Antibody edits at a charged surface of the GCN2 RWD domain

How does an antibody grip a surface where a few greasy side chains lie among many charged ones? The RWD domain of the eIF-2-alpha kinase GCN2 from Arabidopsis thaliana poses this problem: covering nonpolar groups is generally favorable, but stripping water from their charged neighbors carries a cost.

The target sequence: EEITALSAIFQEDCKVVSDSRSPPQIAIKLRPYSKDMGYEDTDISAMLIVRCLPGYPYKCPKLQITPEQGLTTADAEKLLSLLEDQANSNAREGRVMIFNLVEAAQEFLSEI

The starting antibody Fv: VH: QVQLVQSGAEVKKPGASVKVSCKASGYTFTNAHINWVRQAPRQGLEWMGMINLIFDSIRYAQKFKDRVTMTRDTSTSTVYMELSSLRSEDTAVYYCARQVFTESLYLVIDYWGQGTLVTVSS VL: DIVMTQTPLSLSVTPGQPASISCRSSESLLDRDGNNLLYWYLHKPGQPPQLLIYLASNRFSGVPDRFSGSGSGTDFTLKISRVEAEDVGVYYCMQSSQYPYTFGGGTKVEIK

The predicted pose of the binder on its target:
């Protein structure tokens, strides 16, 4: 259900990349977005990989950031750290979290 | 089982272009990346770039950026690497290699094609 | 670009004896989650390169347990506990910490 919602919201920027026998793995193309400016026309992009483990959403998913354009390795590591902290917070309350993680990532990218 | 089958050897003159194909099988083509790596005679391995088949994004090594083009045809599960303005220094074996996520979400290059010898000579 | 330096350039080993190959990087390959983005490949004559070790110490599927990887940061080692005739070839380390991905210069292993 969360995956269906993410696909509806992000369309071709959200892909399921796991085989049918594996835990769900989702790739999301990240681009700058802010509530004031919307999607920004920039050359900044990255890929967020999310793998939901047994016990999700009460257990943090595995996360990884792959920079694509305009993002340094240092910024990618800083972003991953931010998202891991937010994932831990959501997992403590058992909330599905992937939309919130993407939203935070998009804001991060819009401010660099 | 995973296979990457490349097109056959090519002989080219300086200034020409070459297009090497790499046909993938045994896995979901659009769930992975394909890297291109070459090896000139008596030299080590040199990364040329990669195509992210999840989102159709491409990264070229800066050394090749102006001369290399990577494309794909999803209907045949094939990627292509085209190198233009060839010089004798481009004589090498060209490999495609699959890159996938580990359980911990790290990318790893695991399976390689058989290689394509490209010879550039006058 | 990260420079990868392998030593020795070649090894001549009596069958059944151990072998050790060193790889040093010009920058740390350790990420903030404690993983080293370092890989070992074997390039046998007439075959494509094959993956032996990923993330410094993990054996790839089907790789014999006589192969082991160790090290962290900038200093890494591949060990073969008992060299066999099928182990002949050129060994390469590779880093994926930064683009472009770079390889060591190779270590040729042969049987004496």
């Amino acid at each position: 259900e969360e995956i269906t919602a993410l696909s509806a919201i992000f369309q071709e920027d959200c892909k399921v990349v796991s085989d049918s026998r594996s835990p769900p793995q989702i790739a999301i193309k990240l681009r700058p977005y802010s509530k004031d400016m919307g999607y920004e026309d920039t050359d900044i992009s990255a890929m967020l990989i999310v793998r939901c483990l047994p016990g999700y959403p009460y257990k943090c998913p595995k996360l990884q950031i792959t920079p694509e354009q305009g993002l340094t390795t240092a910024d990618a590591e800083k972003l991953l750290s931010l998202l891991e902290d937010q994932a831990n917070s959501n997992a403590r309350e058992g909330r599905v979290m992937i939309f919130n993680l993407v939203e935070a990532a998009q804001e991060f990218l819009s401010e660099i | 089982q995973v296979q990457l089958v490349q097109s056959g050897a090519e002989v080219k003159k300086p200034g020409a272009s070459v297009k090497v194909s790499c046909k993938a099988s045994g896995y979901t083509f659009t769930n992975a990346h394909i890297n291109w790596v070459r090896q000139a005679p008596r030299q080590g391995l040199e990364w040329m770039g990669m195509i992210n088949l999840i989102f159709d994004s491409i990264r070229y090594a800066q050394k090749f950026k102006d001369r290399v083009t990577m494309t794909r045809d999803t209907s045949t599960s094939t990627v292509y690497m085209e190198l233009s303005s060839l010089r004798s220094e481009d004589t090498a074996v060209y490999y495609c290699a699959r890159q996938v996520f580990t359980e911990s979400l790290y990318l790893v290059i695991d399976y390689w094609g058989q290689g394509t010898l490209v010879t550039v000579s006058s | 670009d990260i420079v990868m330096t392998q030593t020795p350039l070649s090894l001549s080993v009596t069958p059944g004896q151990p072998a050790s190959i060193s790889c040093r990087s010009s920058e740390s390959l350790l990420d903030r989650d404690g993983n080293n983005l370092l890989y070992w490949y074997l390039h046998k004559p007439g075959q494509p390169p094959q993956l032996l070790i990923y993330l410094a110490s993990n054996r790839f599927s089907g790789v014999p347990d006589r192969f082991s990887g160790s090290g962290s940061g900038t200093d890494f080692t591949l060990k073969i506990s008992r060299v066999e005739a099928e182990d002949v070839g050129v060994y390469y380390c590779m880093q994926s910490s930064q683009y472009p991905y770079t390889f060591g210069g190779g270590t040729k292993v042969e049987i004496k």

Numbering is sequential along each chain, with no antibody scheme applied. The target's strands present nonpolar V17, M47 and I49 alongside basic K15, K29, R51 and K62 and acidic E68, while a helical stretch adds E77 and E84. At the outset, heavy-chain loops cover the strands and the light chain faces the helix.

However plausible they look, all structures and binding effects here are computed, not measured. Each step edits the current lead, the best design up to that point.

Step 1. What happens with heavy-chain N31->V in CDR-H1 and S104->Y in CDR-H3? Result: predicted binding is about unchanged, and neither edit is kept. Valine still rests against target V17 but cannot form asparagine's hydrogen bond to its backbone. The tyrosine only grazes target K62. New hydrogen bonds elsewhere, including heavy-chain T28 to target D19, bring no net gain.

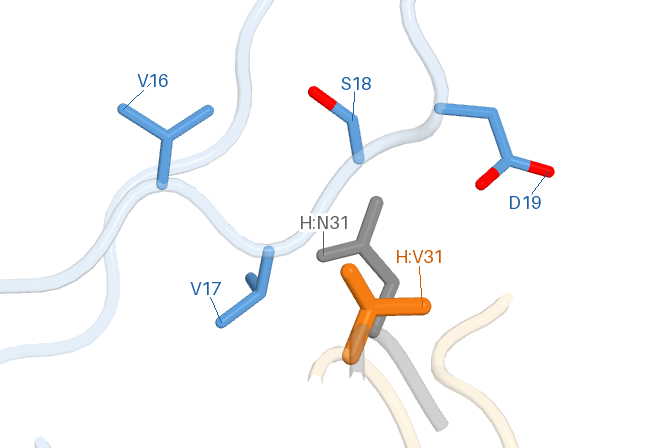
Heavy-chain N31->V, with the old side chain in gray, the new one in orange, and target V16, V17, S18 and D19 in blue. Here and below, any dashes link polar atoms that lie close in one sampled model; the discussion ignores those that don't recur across predictions.

Step 2. How do heavy-chain S57->K in CDR-H2 and E103->Q in CDR-H3 fare? Result: the pair scores level with the current lead, which stays. Lysine trades serine's hydrogen bond to target E68 for one to Q69, while lying against E68. Glutamine keeps the backbone hydrogen bond to target R51.

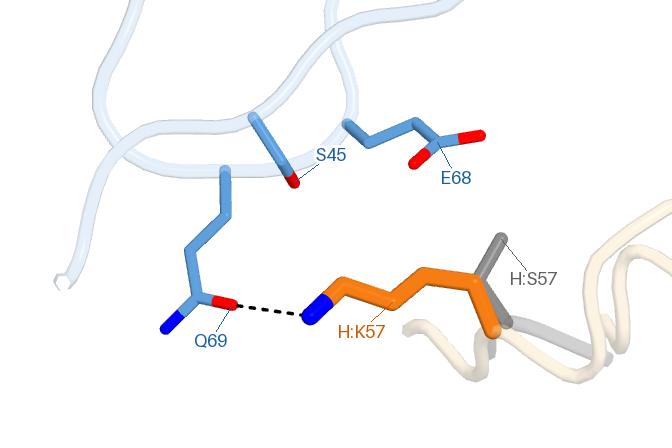
Heavy-chain S57->K beside target S45, E68 and Q69.

Step 3. What does heavy-chain E103->I do? Result: the predicted effect is slightly negative, and the edit is dropped. Isoleucine retains the backbone bond to target R51 and adds packing against it. These contacts do not explain the small decline.

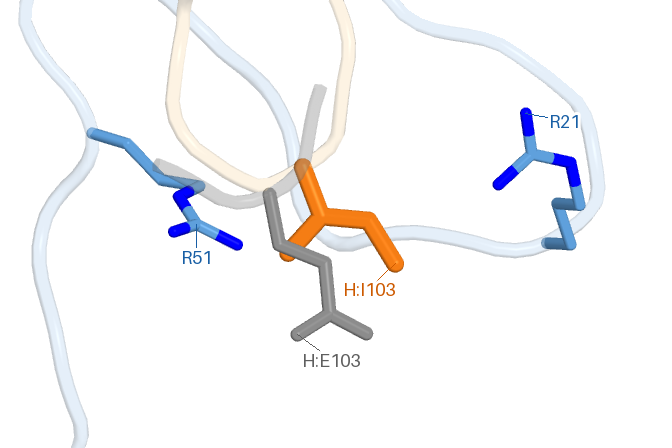
Heavy-chain E103->I with target R21 and R51.

Step 4. What about heavy-chain L105->Q in CDR-H3? Result: it is predicted to impair binding and is set aside. Leucine nestles among target I49, R51, K62, L63 and Q64. Glutamine keeps part of that packing and hydrogen-bonds to the backbones of target I49 and K62, which probably fails to repay the cost of burying a polar amide.

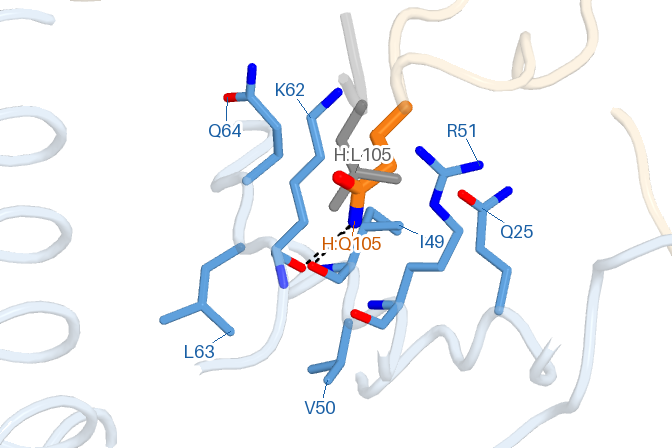
Heavy-chain L105->Q among target I49, R51, K62, L63 and Q64.

Step 5. How does heavy-chain L105->T compare? Result: it scores below the current lead, so leucine stays. Of leucine's target partners, threonine reaches only I49. The shorter, more polar side chain seems to leave this spot underfilled.

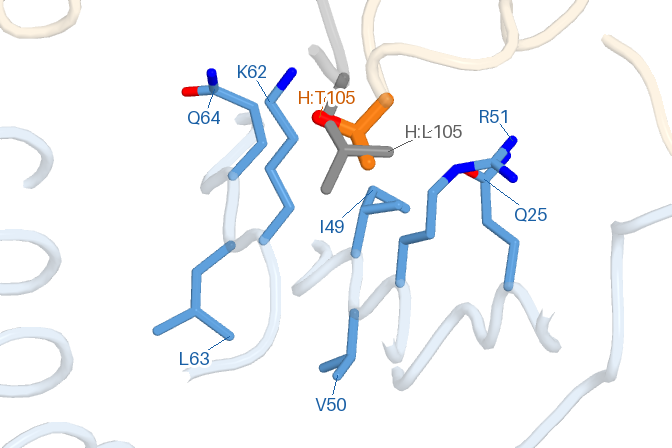
Heavy-chain L105->T with target I49, R51, K62, L63 and Q64.

Step 6. What follows from light-chain R32->Q in CDR-L1? Result: the predicted effect is neutral, and the edit is not kept. Arginine lies against target E77, whereas glutamine touches S81 and hydrogen-bonds to E84 farther along the target helix. The two arrangements appear roughly equivalent.

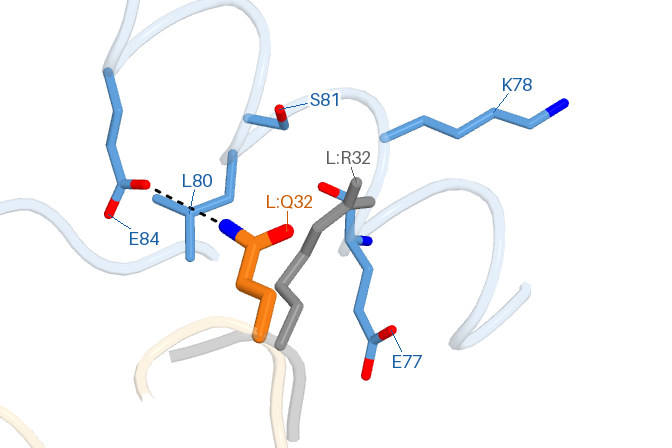
Light-chain R32->Q near target E77, S81 and E84.

Step 7. What does heavy-chain E103->Y change? Result: predicted binding hardly moves, and the current lead stands. The ring adds packing against target P23 and R51, and the backbone bond to R51 persists. Losses elsewhere, including the bond from heavy-chain S57 to target E68, may offset the added contact.

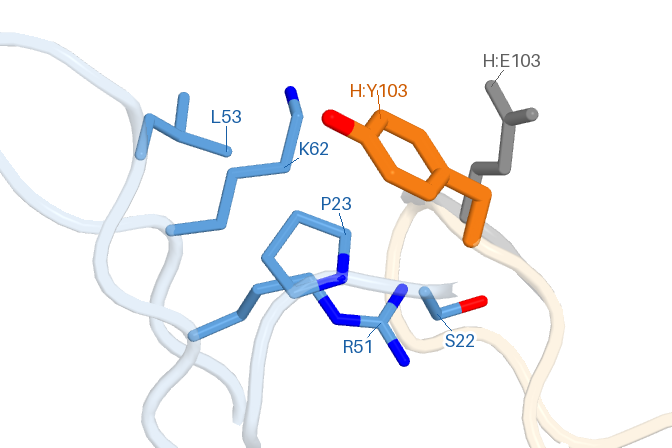
Heavy-chain E103->Y beside target P23, R51 and K62.

Step 8. How about heavy-chain R59->Y in CDR-H2 with L107->Q in CDR-H3? Result: the variant roughly ties with the current lead and is left behind. Tyrosine replaces arginine's hydrogen bond to the target E68 backbone with packing against P67 and E68. Glutamine hydrogen-bonds to target T66, which leucine only brushes. Meanwhile, heavy-chain N31 loses its hold on target V17.

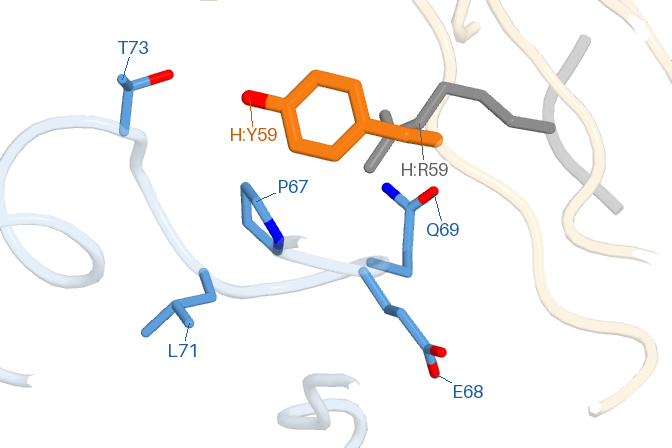
Heavy-chain R59->Y with target P67, E68 and Q69.

Step 9. What is the effect of heavy-chain N31->R? Result: no clear change in binding is predicted, so asparagine remains. Arginine still leans on target V17, but hydrogen-bonds to the backbones of V16 and S18 in place of V17. This looks like an even exchange.

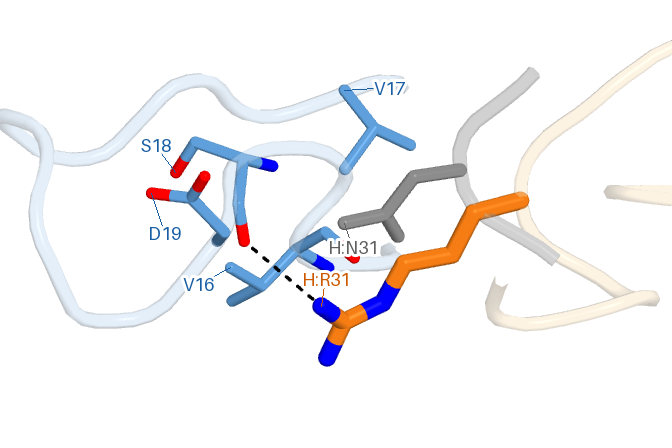
Heavy-chain N31->R alongside target V16, V17 and S18.

Step 10. What happens with heavy-chain L105->E? Result: the predicted effect is strongly negative, and the edit is discarded. The complex cannot be modelled reliably, so there are no new contacts to read. Although target R51 and K62 are basic, leucine probably uses their hydrocarbon stems along with I49, a costly setting in which to bury an acid.

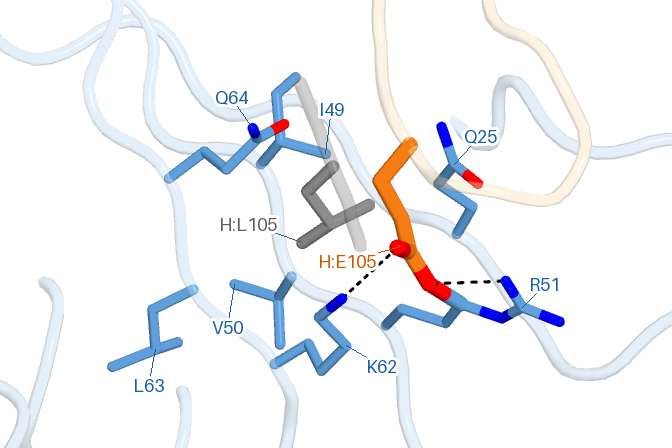
Heavy-chain L105->E with target I49, R51, K62 and Q64.

Step 11. How does light-chain S97->Y in CDR-L3 fare? Result: it is predicted to improve binding and becomes the current lead. Serine scarcely reaches target T73. Tyrosine lies against target T73 and E77, hydrogen-bonds to E77, and bonds to T73 through its own backbone. A large ring tipped with a hydroxyl plausibly suits this polar helix by offering both packing and a hydrogen bond.

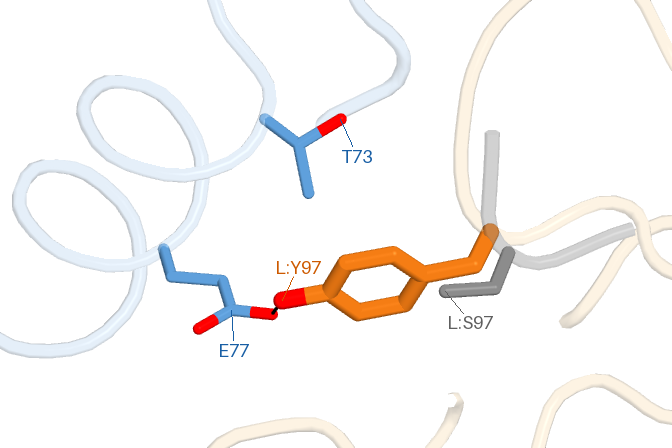
Light-chain S97->Y beside target T73 and E77.

Step 12. What do heavy-chain A32->S in CDR-H1 and E103->D do together? Result: they score about even with the current lead and are not retained. Neither alanine nor serine makes lasting contact with the target. Aspartate preserves the backbone bond to target R51 but sits near the like charge of D19. New contacts, such as heavy-chain F101 against target V17, may compensate.

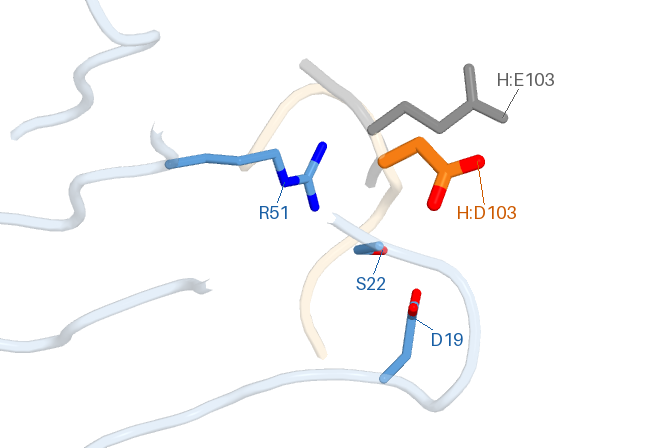
Heavy-chain E103->D near target D19, S22 and R51.

Step 13. What comes of heavy-chain F55->Y in CDR-H2? Result: the predicted effect is negligible, and phenylalanine stays. Both rings rest on target A27, I28, K29 and M47. Tyrosine gives up target D13 and K15 and hydrogen-bonds to E68, while heavy-chain N52 loses its own bond to that residue.

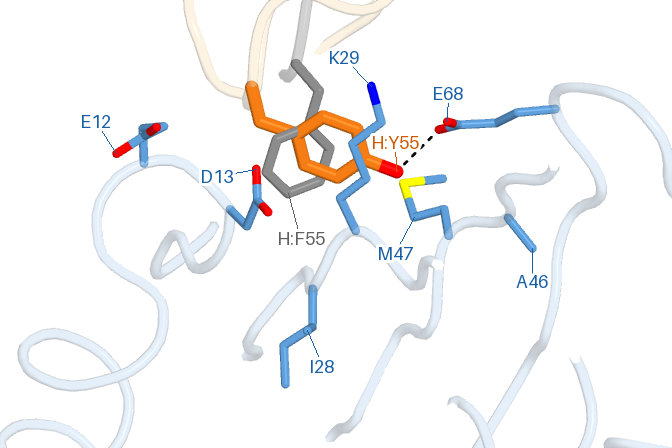
Heavy-chain F55->Y among target D13, K29, M47 and E68.

Step 14. What if heavy-chain N31->R is paired with F101->I in CDR-H3? Result: the pair scores slightly above the current lead, and both edits carry forward. Arginine stays against target V17 and bonds to the S18 backbone instead. Isoleucine touches target I49, whereas phenylalanine in the preceding lead also reaches M47. Elsewhere, heavy-chain L107 settles against target T66 and light-chain Y99 bonds to the target P67 backbone. Neither edit is tested alone on this background, so the credit stays with the pair.

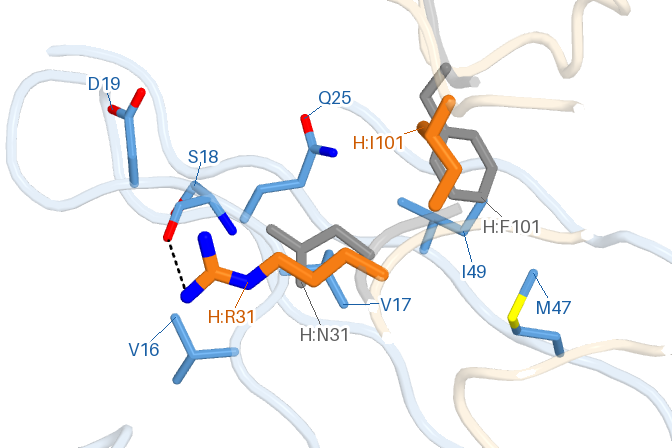
Heavy-chain N31->R and F101->I with target V17, S18, M47 and I49.

Step 15. How does heavy-chain T102->D in CDR-H3 compare? Result: the predicted effect is slightly positive, making this the current lead. Threonine only skims target Q25. Aspartate's backbone hydrogen-bonds to target R51, and heavy-chain Y106 gains packing against target Q64. With no salt bridge from the new acid, the benefit may come from how the loop sits.

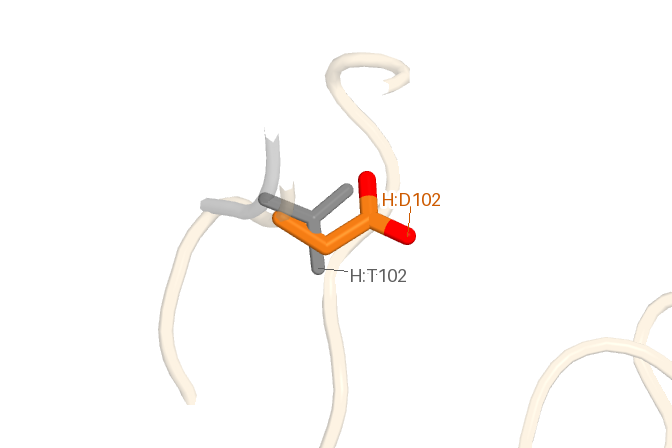
Heavy-chain T102->D, with no target residue near enough to be drawn.

Step 16. What about heavy-chain S57->T with light-chain Y97->R? Result: predicted binding is much the same, and neither edit is adopted. Threonine preserves the hydrogen bond to target E68. Arginine replaces tyrosine's contacts at target T73 and E77 with a salt bridge to E77, while light-chain R32 loses its own bridge there.

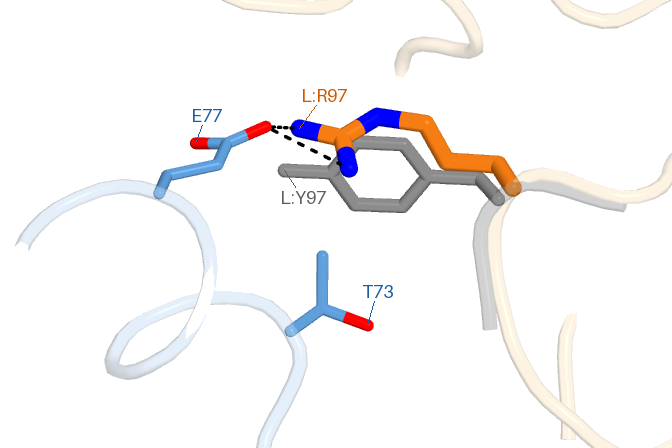
Light-chain Y97->R beside target T73 and E77.

Step 17. Where do heavy-chain I101->T and light-chain R32->H land? Result: they score on a par with the current lead, which stays. Threonine swaps packing against target I49 for a hydrogen bond to Q25. Histidine gives up the salt bridge to target E77 but bonds to it through its own backbone, touches target L80 and S81, and hydrogen-bonds to E84.

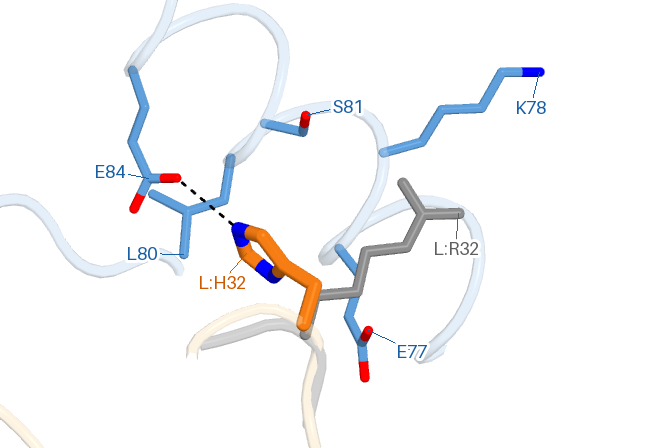
Light-chain R32->H with target E77, L80, S81 and E84.

Step 18. What happens when heavy-chain L105->D accompanies light-chain R32->H? Result: the pair is predicted to impair binding severely and is dropped. No dependable arrangement of the complex emerges. The aspartate is the likelier cause, since glutamate alone does similar damage there and the histidine is tolerated in step 17, but this step does not separate them.

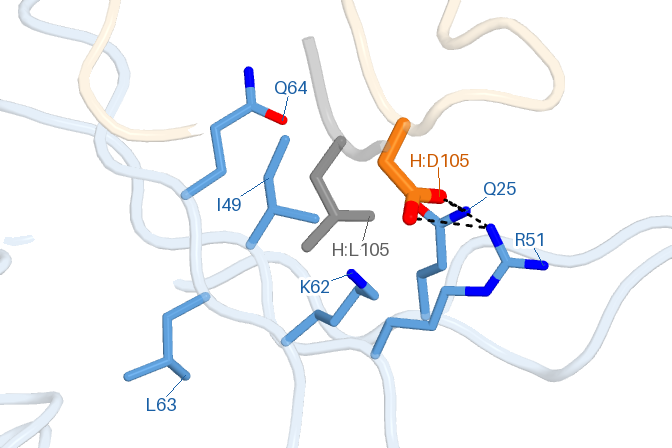
Heavy-chain L105->D with target I49, R51, K62 and Q64.

Step 19. What does heavy-chain I101->K do? Result: it scores far below the current lead, and isoleucine stays. The antibody is modelled in a different position, with lysine forming a salt bridge to target E77 in place of isoleucine's contact with I49. A charge may be unwelcome beside target I49, where the uncharged side chains tried are all tolerated.

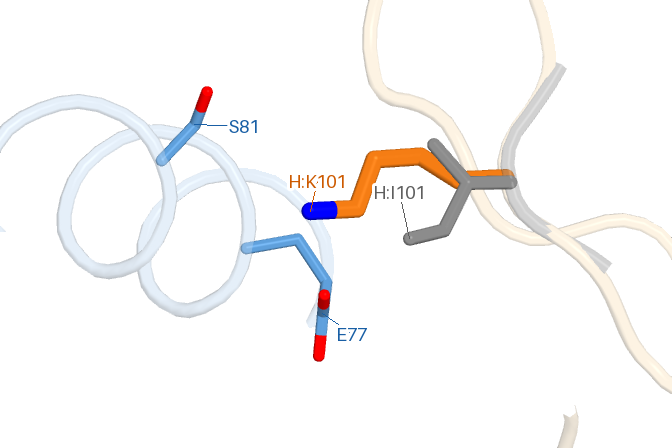
Heavy-chain I101->K near target E77 and S81, with the old binder laid onto the new pose.

The best design overall is the lead from step 15, carrying light-chain S97->Y and heavy-chain N31->R, F101->I and T102->D. It scores far above the start in predicted binding, and its interface is modelled with moderate confidence.

Its sequence: VH: QVQLVQSGAEVKKPGASVKVSCKASGYTFTRAHINWVRQAPRQGLEWMGMINLIFDSIRYAQKFKDRVTMTRDTSTSTVYMELSSLRSEDTAVYYCARQVIDESLYLVIDYWGQGTLVTVSS VL: DIVMTQTPLSLSVTPGQPASISCRSSESLLDRDGNNLLYWYLHKPGQPPQLLIYLASNRFSGVPDRFSGSGSGTDFTLKISRVEAEDVGVYYCMQSYQYPYTFGGGTKVEIK

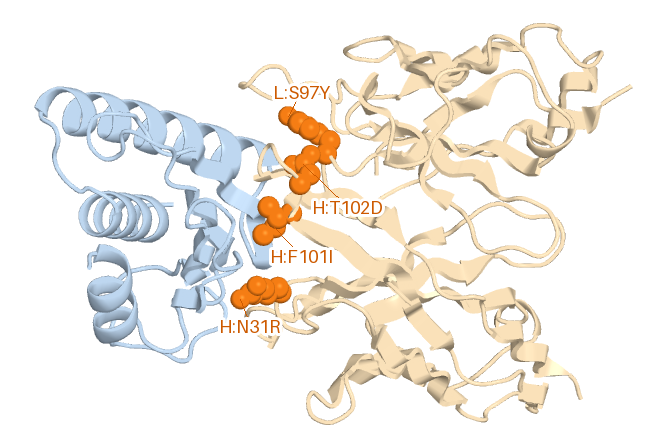
The whole final complex, with the target in pale blue, the binder in pale orange, and side chains that differ from the start as orange spheres.

So what does this target want from a binder? Most clearly, the predictions favor a nonpolar side chain at heavy-chain 105, where leucine fits among target I49, R51, K62, L63 and Q64. They also favor an uncharged residue at heavy-chain 101, and a side chain at light-chain 97 long enough to engage target E77: tyrosine, or apparently arginine. Aspartate at heavy-chain 102 adds a small predicted benefit.

In CDR-H2, either aromatic ring tried at heavy-chain 55 covers the target patch around A27 and M47, while heavy-chain N52, S57 and R59 hydrogen-bond to target E68. Heavy-chain 31 and light-chain 32 accept varied side chains. So does heavy-chain 103, which holds target R51 through its backbone, although isoleucine there is slightly disfavored.

The predictions argue against polar and especially acidic residues at heavy-chain 105, and against lysine at heavy-chain 101. On this highly charged surface, they favor keeping charge away from target I49 and making polar contacts around it.